Biochemist: What is the target, and where does the binder sit on it?

Structural biologist: It is CheD, a probable chemoreceptor glutamine deamidase from Eubacteriales. The binder, a nanobody, is modelled against a site made mostly of loops. Structures and the effects of sequence changes are all inferred from computer predictions, not measured.

Biochemist: The target sequence is: MAQKIVEIADLKTGGKNDELVTYALGSCVGICMYDEGLHIGGLLHAMLPDAYAGSMEHMDGRRDMCPERYVNTGIERLYKTLCVRGADSGNLKVKIIGGANMFSFDFSDKNMDIGTQNVIQSKRILSEMGIPVVAQMTGGTVGRTIKFYPGDARVEISATDGTKHII

The starting nanobody is: QVQLQESGGGLVQPGGSLRLSCAASGFTFEENIMYWVRQAPEKGLEWVSTIDGYGSYIYYKDSVKGRFTVSRDNAKNTLYLQMNSLKPEDAAQYYCATLVYDRDVRGYRGQGTQVTVSS

In silico complex, binder last:
């Protein structure tokens, strides 16, 4: 069992005998995408909802060259990377973890916190790509660490409140 | 020890401008996403703006778009919020905030700086 650590704004892929780990999912989301039949998958740790959002007044003429930082470009990159490694696009499935509100603020207006926006954007882009979300553990106020095993598609979740889950 | 200290608040007339600063220490500032949030009397905390470490992803609450500009100076570990065309609805205690990642994730914010808009 080889462990691969996915840092913030990063993605890695693995196969049957790999363990993909990412720490400290607060408002960030962990996207676990996999082809169950081929025992291959990948884990994305994305921070922000949309690479193309921004104020026209503040755009400095350069785009961030890190697609993995953003849900929309990161998911597209994860998808393409798995397909290059042989995944059948029609067989891909996703599990989503994270998207917490870690600040103990009550975001009382209709704008959702960044964690909620990350989850909503993840579901939107995956729906547009025709990729089903088959499980999730999202929202709340706790940080999460996950281990994703492409061999059997399980995700082990450890939360900062001491709880543990498998999905 | 993570510290965030806001400054630059004050009293302005409607249509006026203020520039808020947030001095940061105790974490790797240039790697962290920074947030501005605010709290008006008898209301909850409201997200205002987000800026990533390079300033390439910048996002605003709709009601402040075109009036507020977030920026950062990573050499000085300082976050800024330029607030133009201020309205009475913008009056609030303003906070900067961040998440710090060290095998666990923790949220931090400063003590805030007061913005008052009155005719």
């Amino acid at each position: 069992m080889a462990q691969k650590i996915v840092e913030i704004a990063d993605l890695k892929t693995g196969g049957k005998n790999d363990e993909l780990v990412t720490y400290a999912l607060g408002s960030c989301v962990g996207i676990c995408m996999y082809d169950e039949g081929l025992h291959i998958g990948g884990l994305l740790h994305a921070m922000l909802p949309d690479a193309y959002a921004g104020s026209m007044e503040h755009m400095d003429g350069r785009r961030d060259m890190c697609p993995e930082r953003y849900v929309n470009t990161g998911i597209e990159r994860l998808y393409k990377t798995l397909c290059v490694r042989g995944a059948d696009s029609g067989n891909l499935k996703v599990k989503i973890i994270g998207g917490a509100n870690m600040f103990s603020f009550d975001f009382s207006d209709k704008n959702m916190d960044i964690g909620t926006q990350n989850v909503i954007q993840s579901k939107r882009i995956l729906s547009e790509m025709g990729i089903p979300v088959v499980a999730q553990m999202t929202g709340g106020t706790v940080g999460r660490t996950i281990k994703f095993y492409p061999g059997d598609a399980r995700v082990e979740i450890s939360a900062t409140d001491g709880t543990k889950h498998i999905i | 020890q993570v510290q965030l200290q806001e400054s630059g608040g004050g009293l302005v007339q409607p249509g006026g401008s203020l520039r808020l600063s947030c001095a940061a220490s105790g974490f790797t500032f240039e790697e962290n996403i920074m947030y501005w949030v605010r709290q008006a009397p008898e209301k909850g905390l409201e997200w205002v703006s987000t800026i990533d470490g390079y300033g390439s992803y910048i996002y605003y609450k709709d009601s402040v778009k075109g009036r507020f500009t977030v920026s950062r100076d990573n050499a000085k570990n300082t976050l800024y919020l330029q607030m133009n065309s201020l309205k009475p609805e913008d009056a609030a205690q303003y906070y900067c905030a961040t998440l710090v990642y060290d095998r666990d994730v923790r949220g931090y914010r400063g003590q805030g700086t007061q913005v008052t808009v009155s005719s």

Numbering is sequential along each chain, with no antibody scheme, and each mutant is compared with the best design so far, the reference. Is Y54Q/T98W/D104H/V105L a stronger or weaker binder than the start?

Structural biologist: Much weaker, by prediction, with no reliable placement on the target. In the reference, CDR3's Val105 rests against target Ala24, Gly26 and Met102, while the other three residues only graze the surface. Larger side chains at 98 or 105 might crowd the interface, but no single change can be blamed.

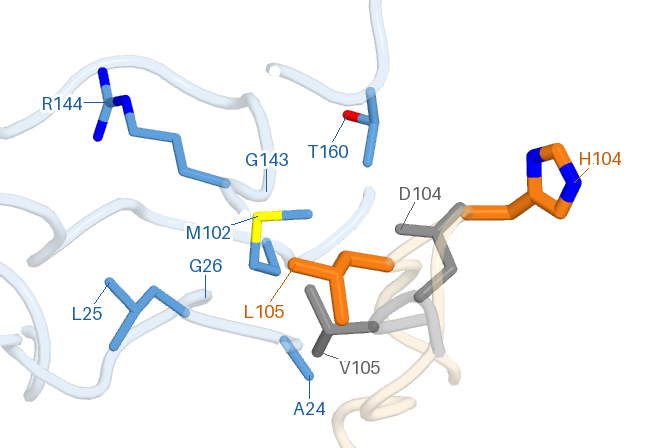
V105L and D104H near target Ala24, Gly26, Met102 and Thr160, with old side chains gray, new ones orange and target residues blue. The close-ups each come from a single predicted structure, whose polar contacts are dashed; a bond that most other predictions lack is treated as absent in the text.

Biochemist: Is A97I likely to harm binding?

Structural biologist: No, it is predicted to help, and becomes the reference. Ala97 in CDR3 touches target Phe103; isoleucine reaches Phe105 too, plausibly filling nonpolar space beside the rings. The nanobody shifts, and its Val105 leaves target Gly26.

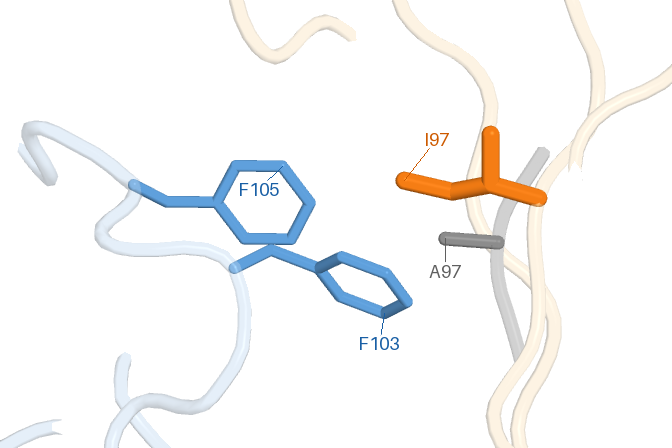
A97I beside target Phe103 and Phe105.

Biochemist: Suppose Y54I were present. Would this be a poorer binder?

Structural biologist: Yes, a poorer one in the model. Tyr54 in CDR2 lies against target Asp64 and Arg69 and hydrogen-bonds to the arginine. Isoleucine keeps only Asp64, and binder Tyr35 loses target Phe105. A flat ring probably suits the arginine better than a short, branched chain does.

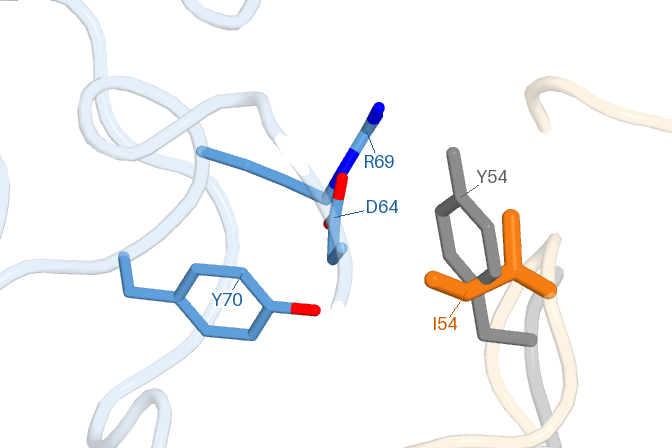
Y54I with target Asp64, Arg69 and Tyr70.

Biochemist: For L99R, which way does binding move, if at all?

Structural biologist: Sharply downward, the prediction says. Leu99 in CDR3 nestles against target Met102 and Phe103, and with arginine no dependable complex emerges. The likely cost is burying a charge against two greasy side chains.

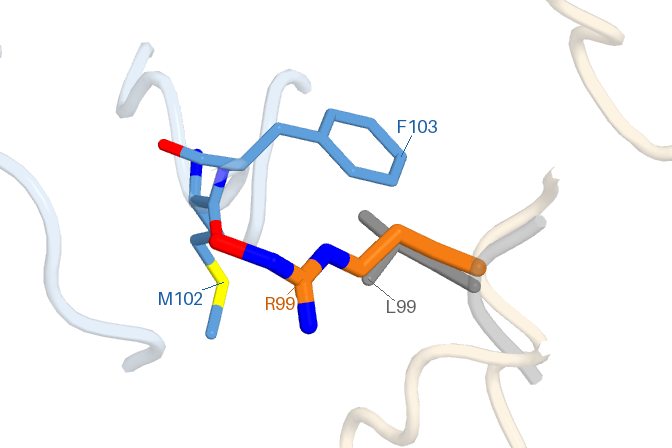
L99R beside target Met102 and Phe103.

Biochemist: Following Y35R/Y57P/R103K/D104R, how does the binder compare with the reference?

Structural biologist: It is expected to bind far worse, and its pose moves. Binder residue 35 trades target Phe103 and Phe105 for Ile114. Tyr57's hydrogen bond to the target's Asp50 backbone disappears, with proline lying against target Ala51, Ala53 and Tyr70. Lys103 drops the arginine's hold on target Tyr23, and Arg104 finds no lasting partner. Several of these losses could contribute.

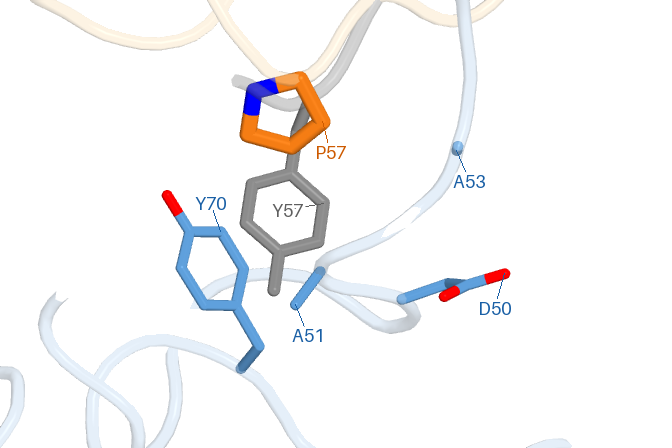
Y57P with target Asp50, Ala51, Ala53 and Tyr70, the old binder overlaid on the new pose.

Biochemist: Is the Y101R mutant stronger or weaker than the reference?

Structural biologist: Its predicted binding is far weaker. Tyr101 in CDR3 covers target Ile8 and Ala24, whereas the mutant cannot be placed with confidence. That nonpolar patch presumably prefers a ring to a flexible, charged chain.

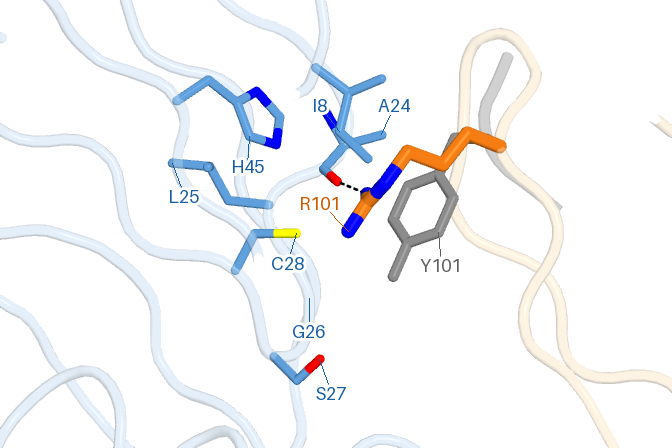
Y101R with target Ile8, Ala24, Cys28 and His45.

Biochemist: Is I33V/Y59M/D102T/D104G likely to be harmful?

Structural biologist: Yes, it is predicted to be very harmful. The nanobody repositions, and its residue 33 moves from target Ile114 to Leu48. Binder Tyr59 sits on target Met112 and Ile114, but methionine merely brushes Ala53. The two CDR3 positions lose what faint contact they have. Losing the ring may matter, though this mutant doesn't isolate it.

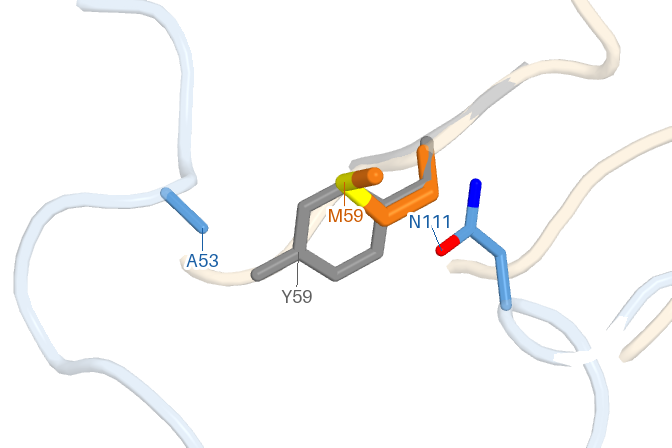
Y59M with target Ala53 and Asn111, the old binder overlaid on the new pose.

Biochemist: Suppose the binder carried S56R. Would it be poorer?

Structural biologist: No, better by prediction, and this becomes the reference. Ser56 in CDR2 has no stable partner. Arginine hydrogen-bonds to target Tyr70 and the backbone of Ala51 and Ala53, lies along target Met59, and makes a backbone-to-backbone bond with target Ser55. Its reach and multiple donors seem to suit this loop, outweighing binder Tyr57's lost contact with target Ala53.

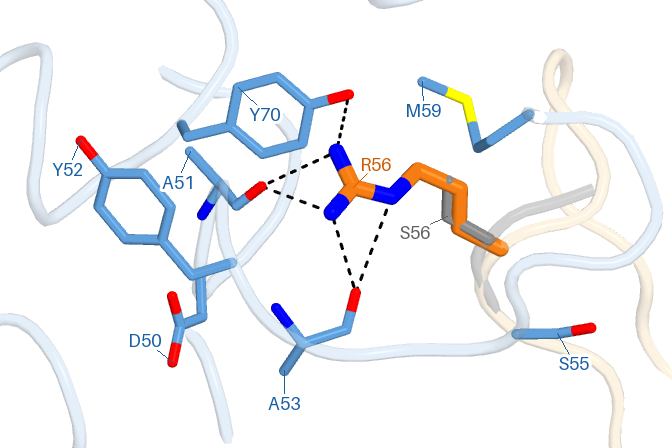
S56R among target Ala51, Ala53, Ser55, Met59 and Tyr70.

Biochemist: In which direction, if any, does L99I take binding?

Structural biologist: Steeply downward in the model. Isoleucine still meets target Met102 and Phe103, and binder Val105 even gains target Gly143, so the contacts don't explain it. Branching next to the backbone may fit poorly here.

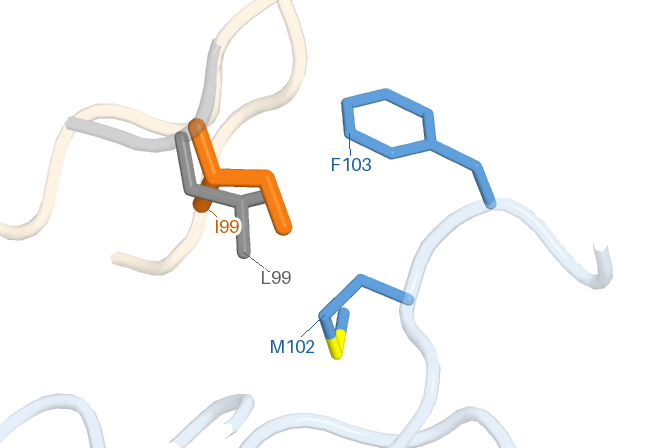
L99I beside target Met102 and Phe103.

Biochemist: With E31I/Y59M/I97Y/R103T, how does the binder compare?

Structural biologist: It is predicted to bind far worse, and no convincing pose appears. Glu31 is peripheral, but the other three are engaged in the reference: Tyr59 with target Asn111, Met112 and Ile114, Ile97 with target Phe103 and Phe105, and Arg103 with target Tyr23. Tyrosine could be too large at 97, but its effect can't be separated.

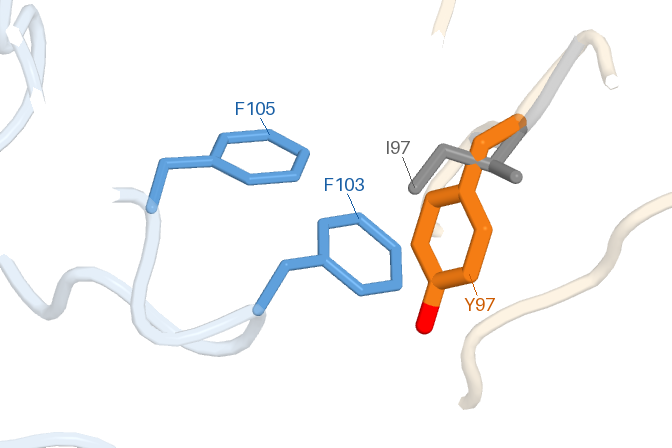
I97Y with target Phe103 and Phe105, the mutant overlaid on the earlier pose.

Biochemist: Is Y35R/Y54R/I58V/L99F a stronger or weaker binder?

Structural biologist: Much weaker, as computed, with its placement uncertain. Arginine at 35 would face the target's phenylalanines, and at 54 it would approach target Arg69, a like charge, although Asp64 is also near. Phenylalanine might crowd position 99, while binder Ile58 only skims target His58. These remain possibilities, since the changes come together.

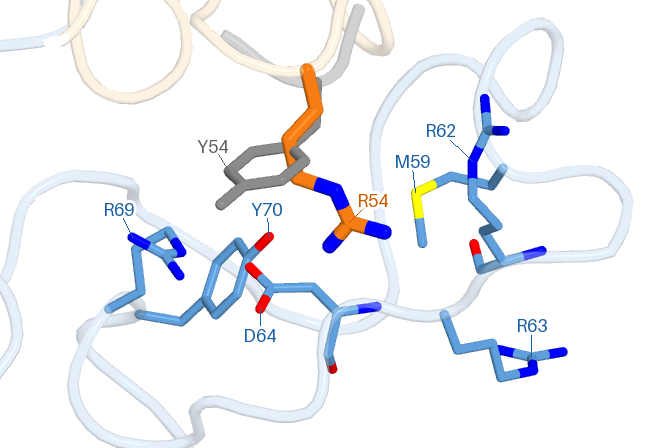
Y54R with target Met59, Asp64 and Arg69, the mutant overlaid on the earlier pose.

Biochemist: Is E31V likely to harm binding?

Structural biologist: No, it is predicted to be neutral, and the reference stays. Glutamate and valine at this CDR1 position both hardly reach target Met47, which may be why removing the charge matters so little.

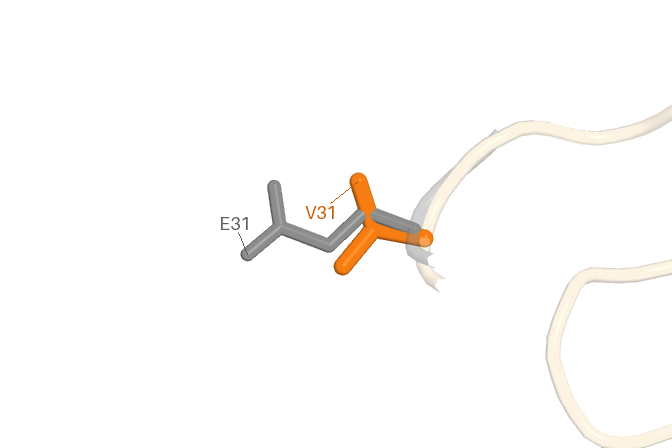
E31V, with no target residue close enough to draw.

Biochemist: Suppose Y59R were present. Would binding be poorer?

Structural biologist: Yes, far poorer in the prediction. Binder Tyr59 hydrogen-bonds to the target's Asn111 backbone and leans on Met112 and Ile114; arginine retains only Met112. Elsewhere, binder Arg56 loses target Ser55 and Met59, and binder Asp62 nears the like-charged target Asp109. Despite some new packing nearby, the ring appears to seat CDR2 better.

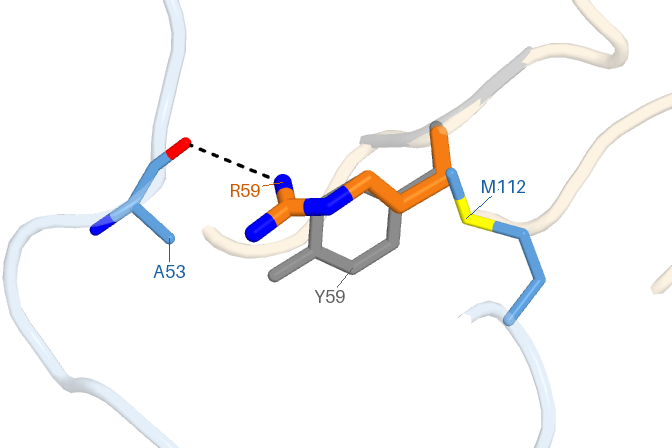
Y59R with target Ala53 and Met112, the old binder overlaid on the new pose.

Biochemist: For D104L, which way does binding move, if at all?

Structural biologist: Neither way appreciably, by prediction, so Asp104 stays. Both side chains just graze target Ala24, suggesting that a nonpolar group has little to bury itself against here.

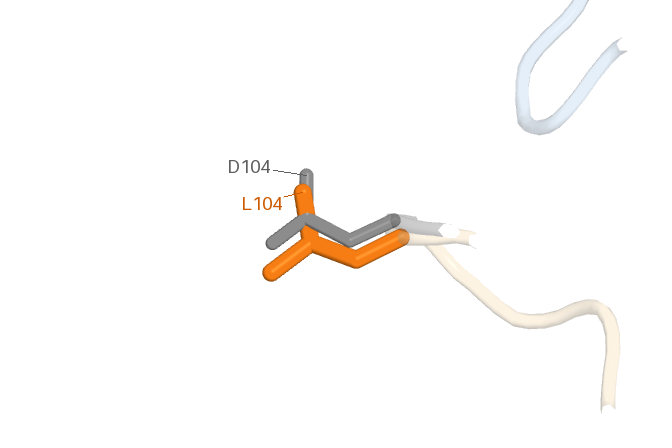
D104L, with no target residue near enough to show.

Biochemist: Following Y54F/L99M/D102G/G107A, how does the binder compare with the reference?

Structural biologist: It is predicted to bind better, and all four changes carry forward. Phe54 keeps target Met59, Asp64 and Arg69 without tyrosine's hydrogen bond, suggesting the ring matters more than the hydroxyl. Met99 holds target Met102 and Phe103 and, like leucine, has no branch next to the backbone. Gly102 lightly touches target Tyr23 and Ala24, Ala107 settles onto target Phe103, and binder Tyr35 gains target Phe107. Fuller nonpolar packing may explain the gain, but the credit belongs to the set.

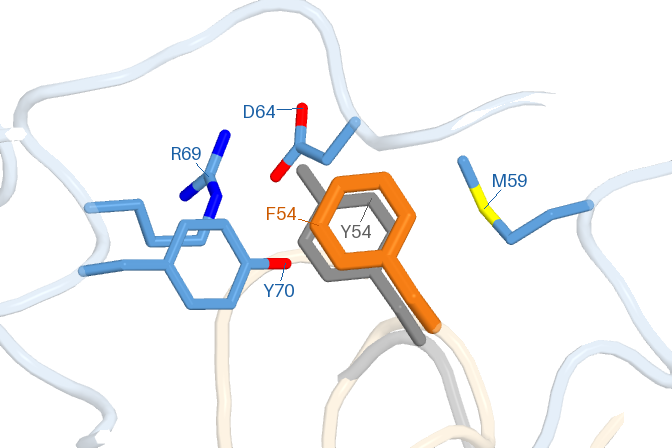
Y54F with target Met59, Asp64, Arg69 and Tyr70.

Biochemist: Is the G53L mutant stronger or weaker than that reference?

Structural biologist: Far weaker, as modelled. Gly53 in CDR2 has no consistent contact, and leucine adds packing against target Met47 and Arg69, so the contacts don't account for the drop. Perhaps the loop needs glycine's small size or backbone freedom.

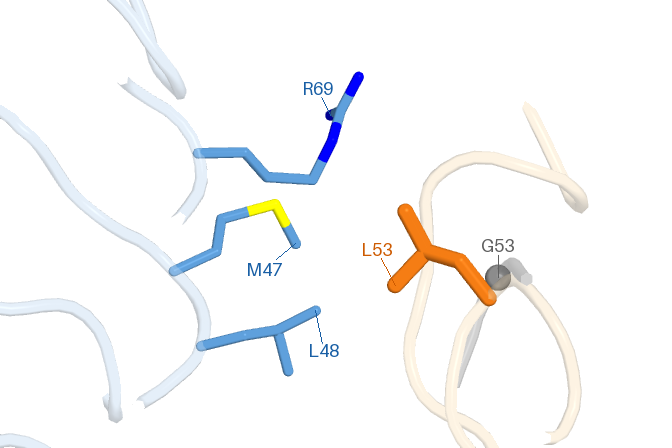
G53L with target Met47, Leu48 and Arg69.

Biochemist: Is Y57L likely to be harmful?

Structural biologist: Yes, the predicted harm is large. Binder Tyr57 lies across target Leu48 and Pro49 and hydrogen-bonds to the Asp50 backbone. Leucine makes only glancing contacts, probably because it lacks both the ring's reach and the hydroxyl.

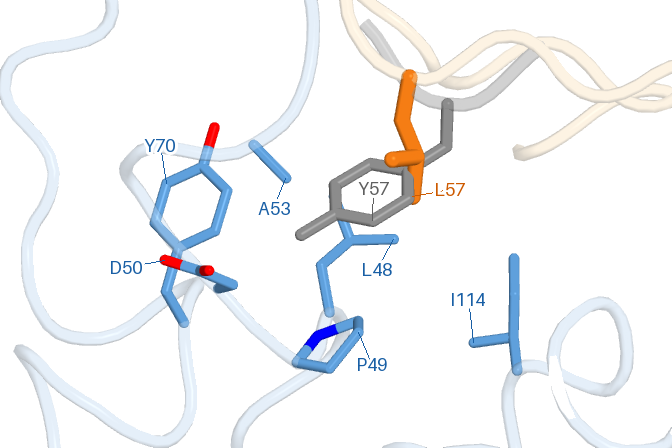
Y57L with target Leu48, Pro49, Asp50, Ala53 and Ile114.

Biochemist: Suppose the binder carried Y59L/T98E/M99G/D104M. Would it be poorer?

Structural biologist: Yes, it is expected to be much poorer, and has no trustworthy pose. Glycine removes the side chain that meets target Met102 and Phe103, and leucine replaces the ring on target Met112. Glutamate might put a charge near target Phe103, while binder position 104 is marginal. Lost packing is a plausible cause, though the individual effects are unresolved.

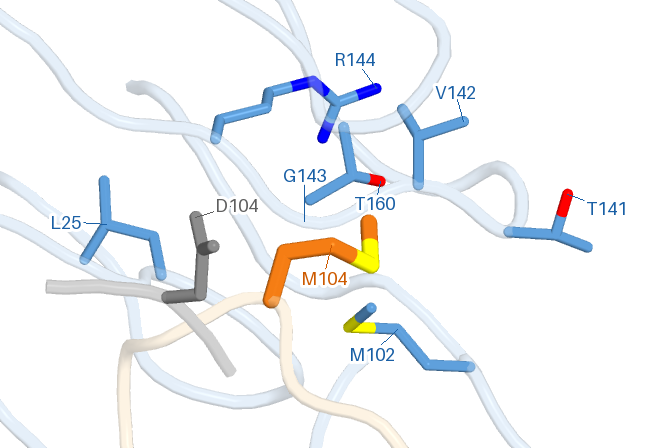
D104M with target Leu25, Met102, Gly143 and Thr160, the mutant overlaid on the earlier pose.

Biochemist: Which design comes out best overall?

Structural biologist: The one carrying Y54F/S56R/A97I/L99M/D102G/G107A. It is predicted to bind far better than the start, with a confidently modelled interface. Its sequence is: QVQLQESGGGLVQPGGSLRLSCAASGFTFEENIMYWVRQAPEKGLEWVSTIDGFGRYIYYKDSVKGRFTVSRDNAKNTLYLQMNSLKPEDAAQYYCITMVYGRDVRAYRGQGTQVTVSS

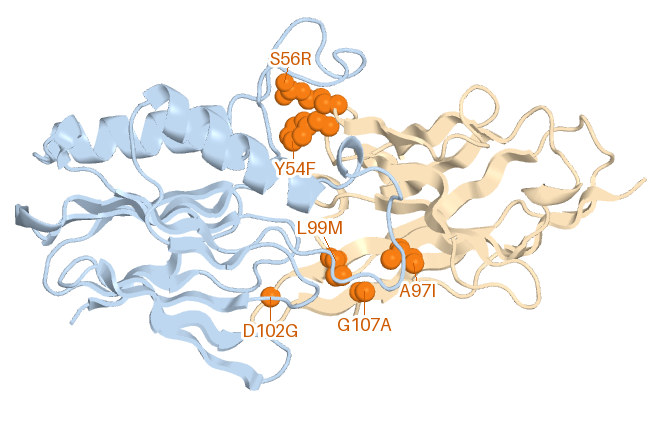
The final complex, with the target pale blue, the binder pale orange and side chains that differ from the start as orange spheres.

Biochemist: What does this target want from a binder?

Structural biologist: The predictions favor nonpolar cover over target Met102, Phe103, Phe105 and Phe107, supplied by binder Tyr35, Val37, Trp47, Ile97, Met99, Val105 and Ala107. Shape counts: isoleucine beats alanine at 97, while 99 accepts leucine or methionine but fares badly with isoleucine. Also in CDR3, they favor Tyr101 against target Ile8 and Ala24. Binder Arg103 meets target Tyr23, though its contribution is never isolated.

In CDR2, they favor glycine at 53, an aromatic ring at 54 beside target Arg69, arginine at 56 to bond with the target's loop backbone, and tyrosines at 57 and 59.

They disfavor arginine at binder positions 59, 99 and 101, aliphatic replacements for the rings at 54 and 57, and leucine at 53, despite its extra contacts. Nonpolar swaps at the peripheral positions 31 and 104 bring no predicted gain.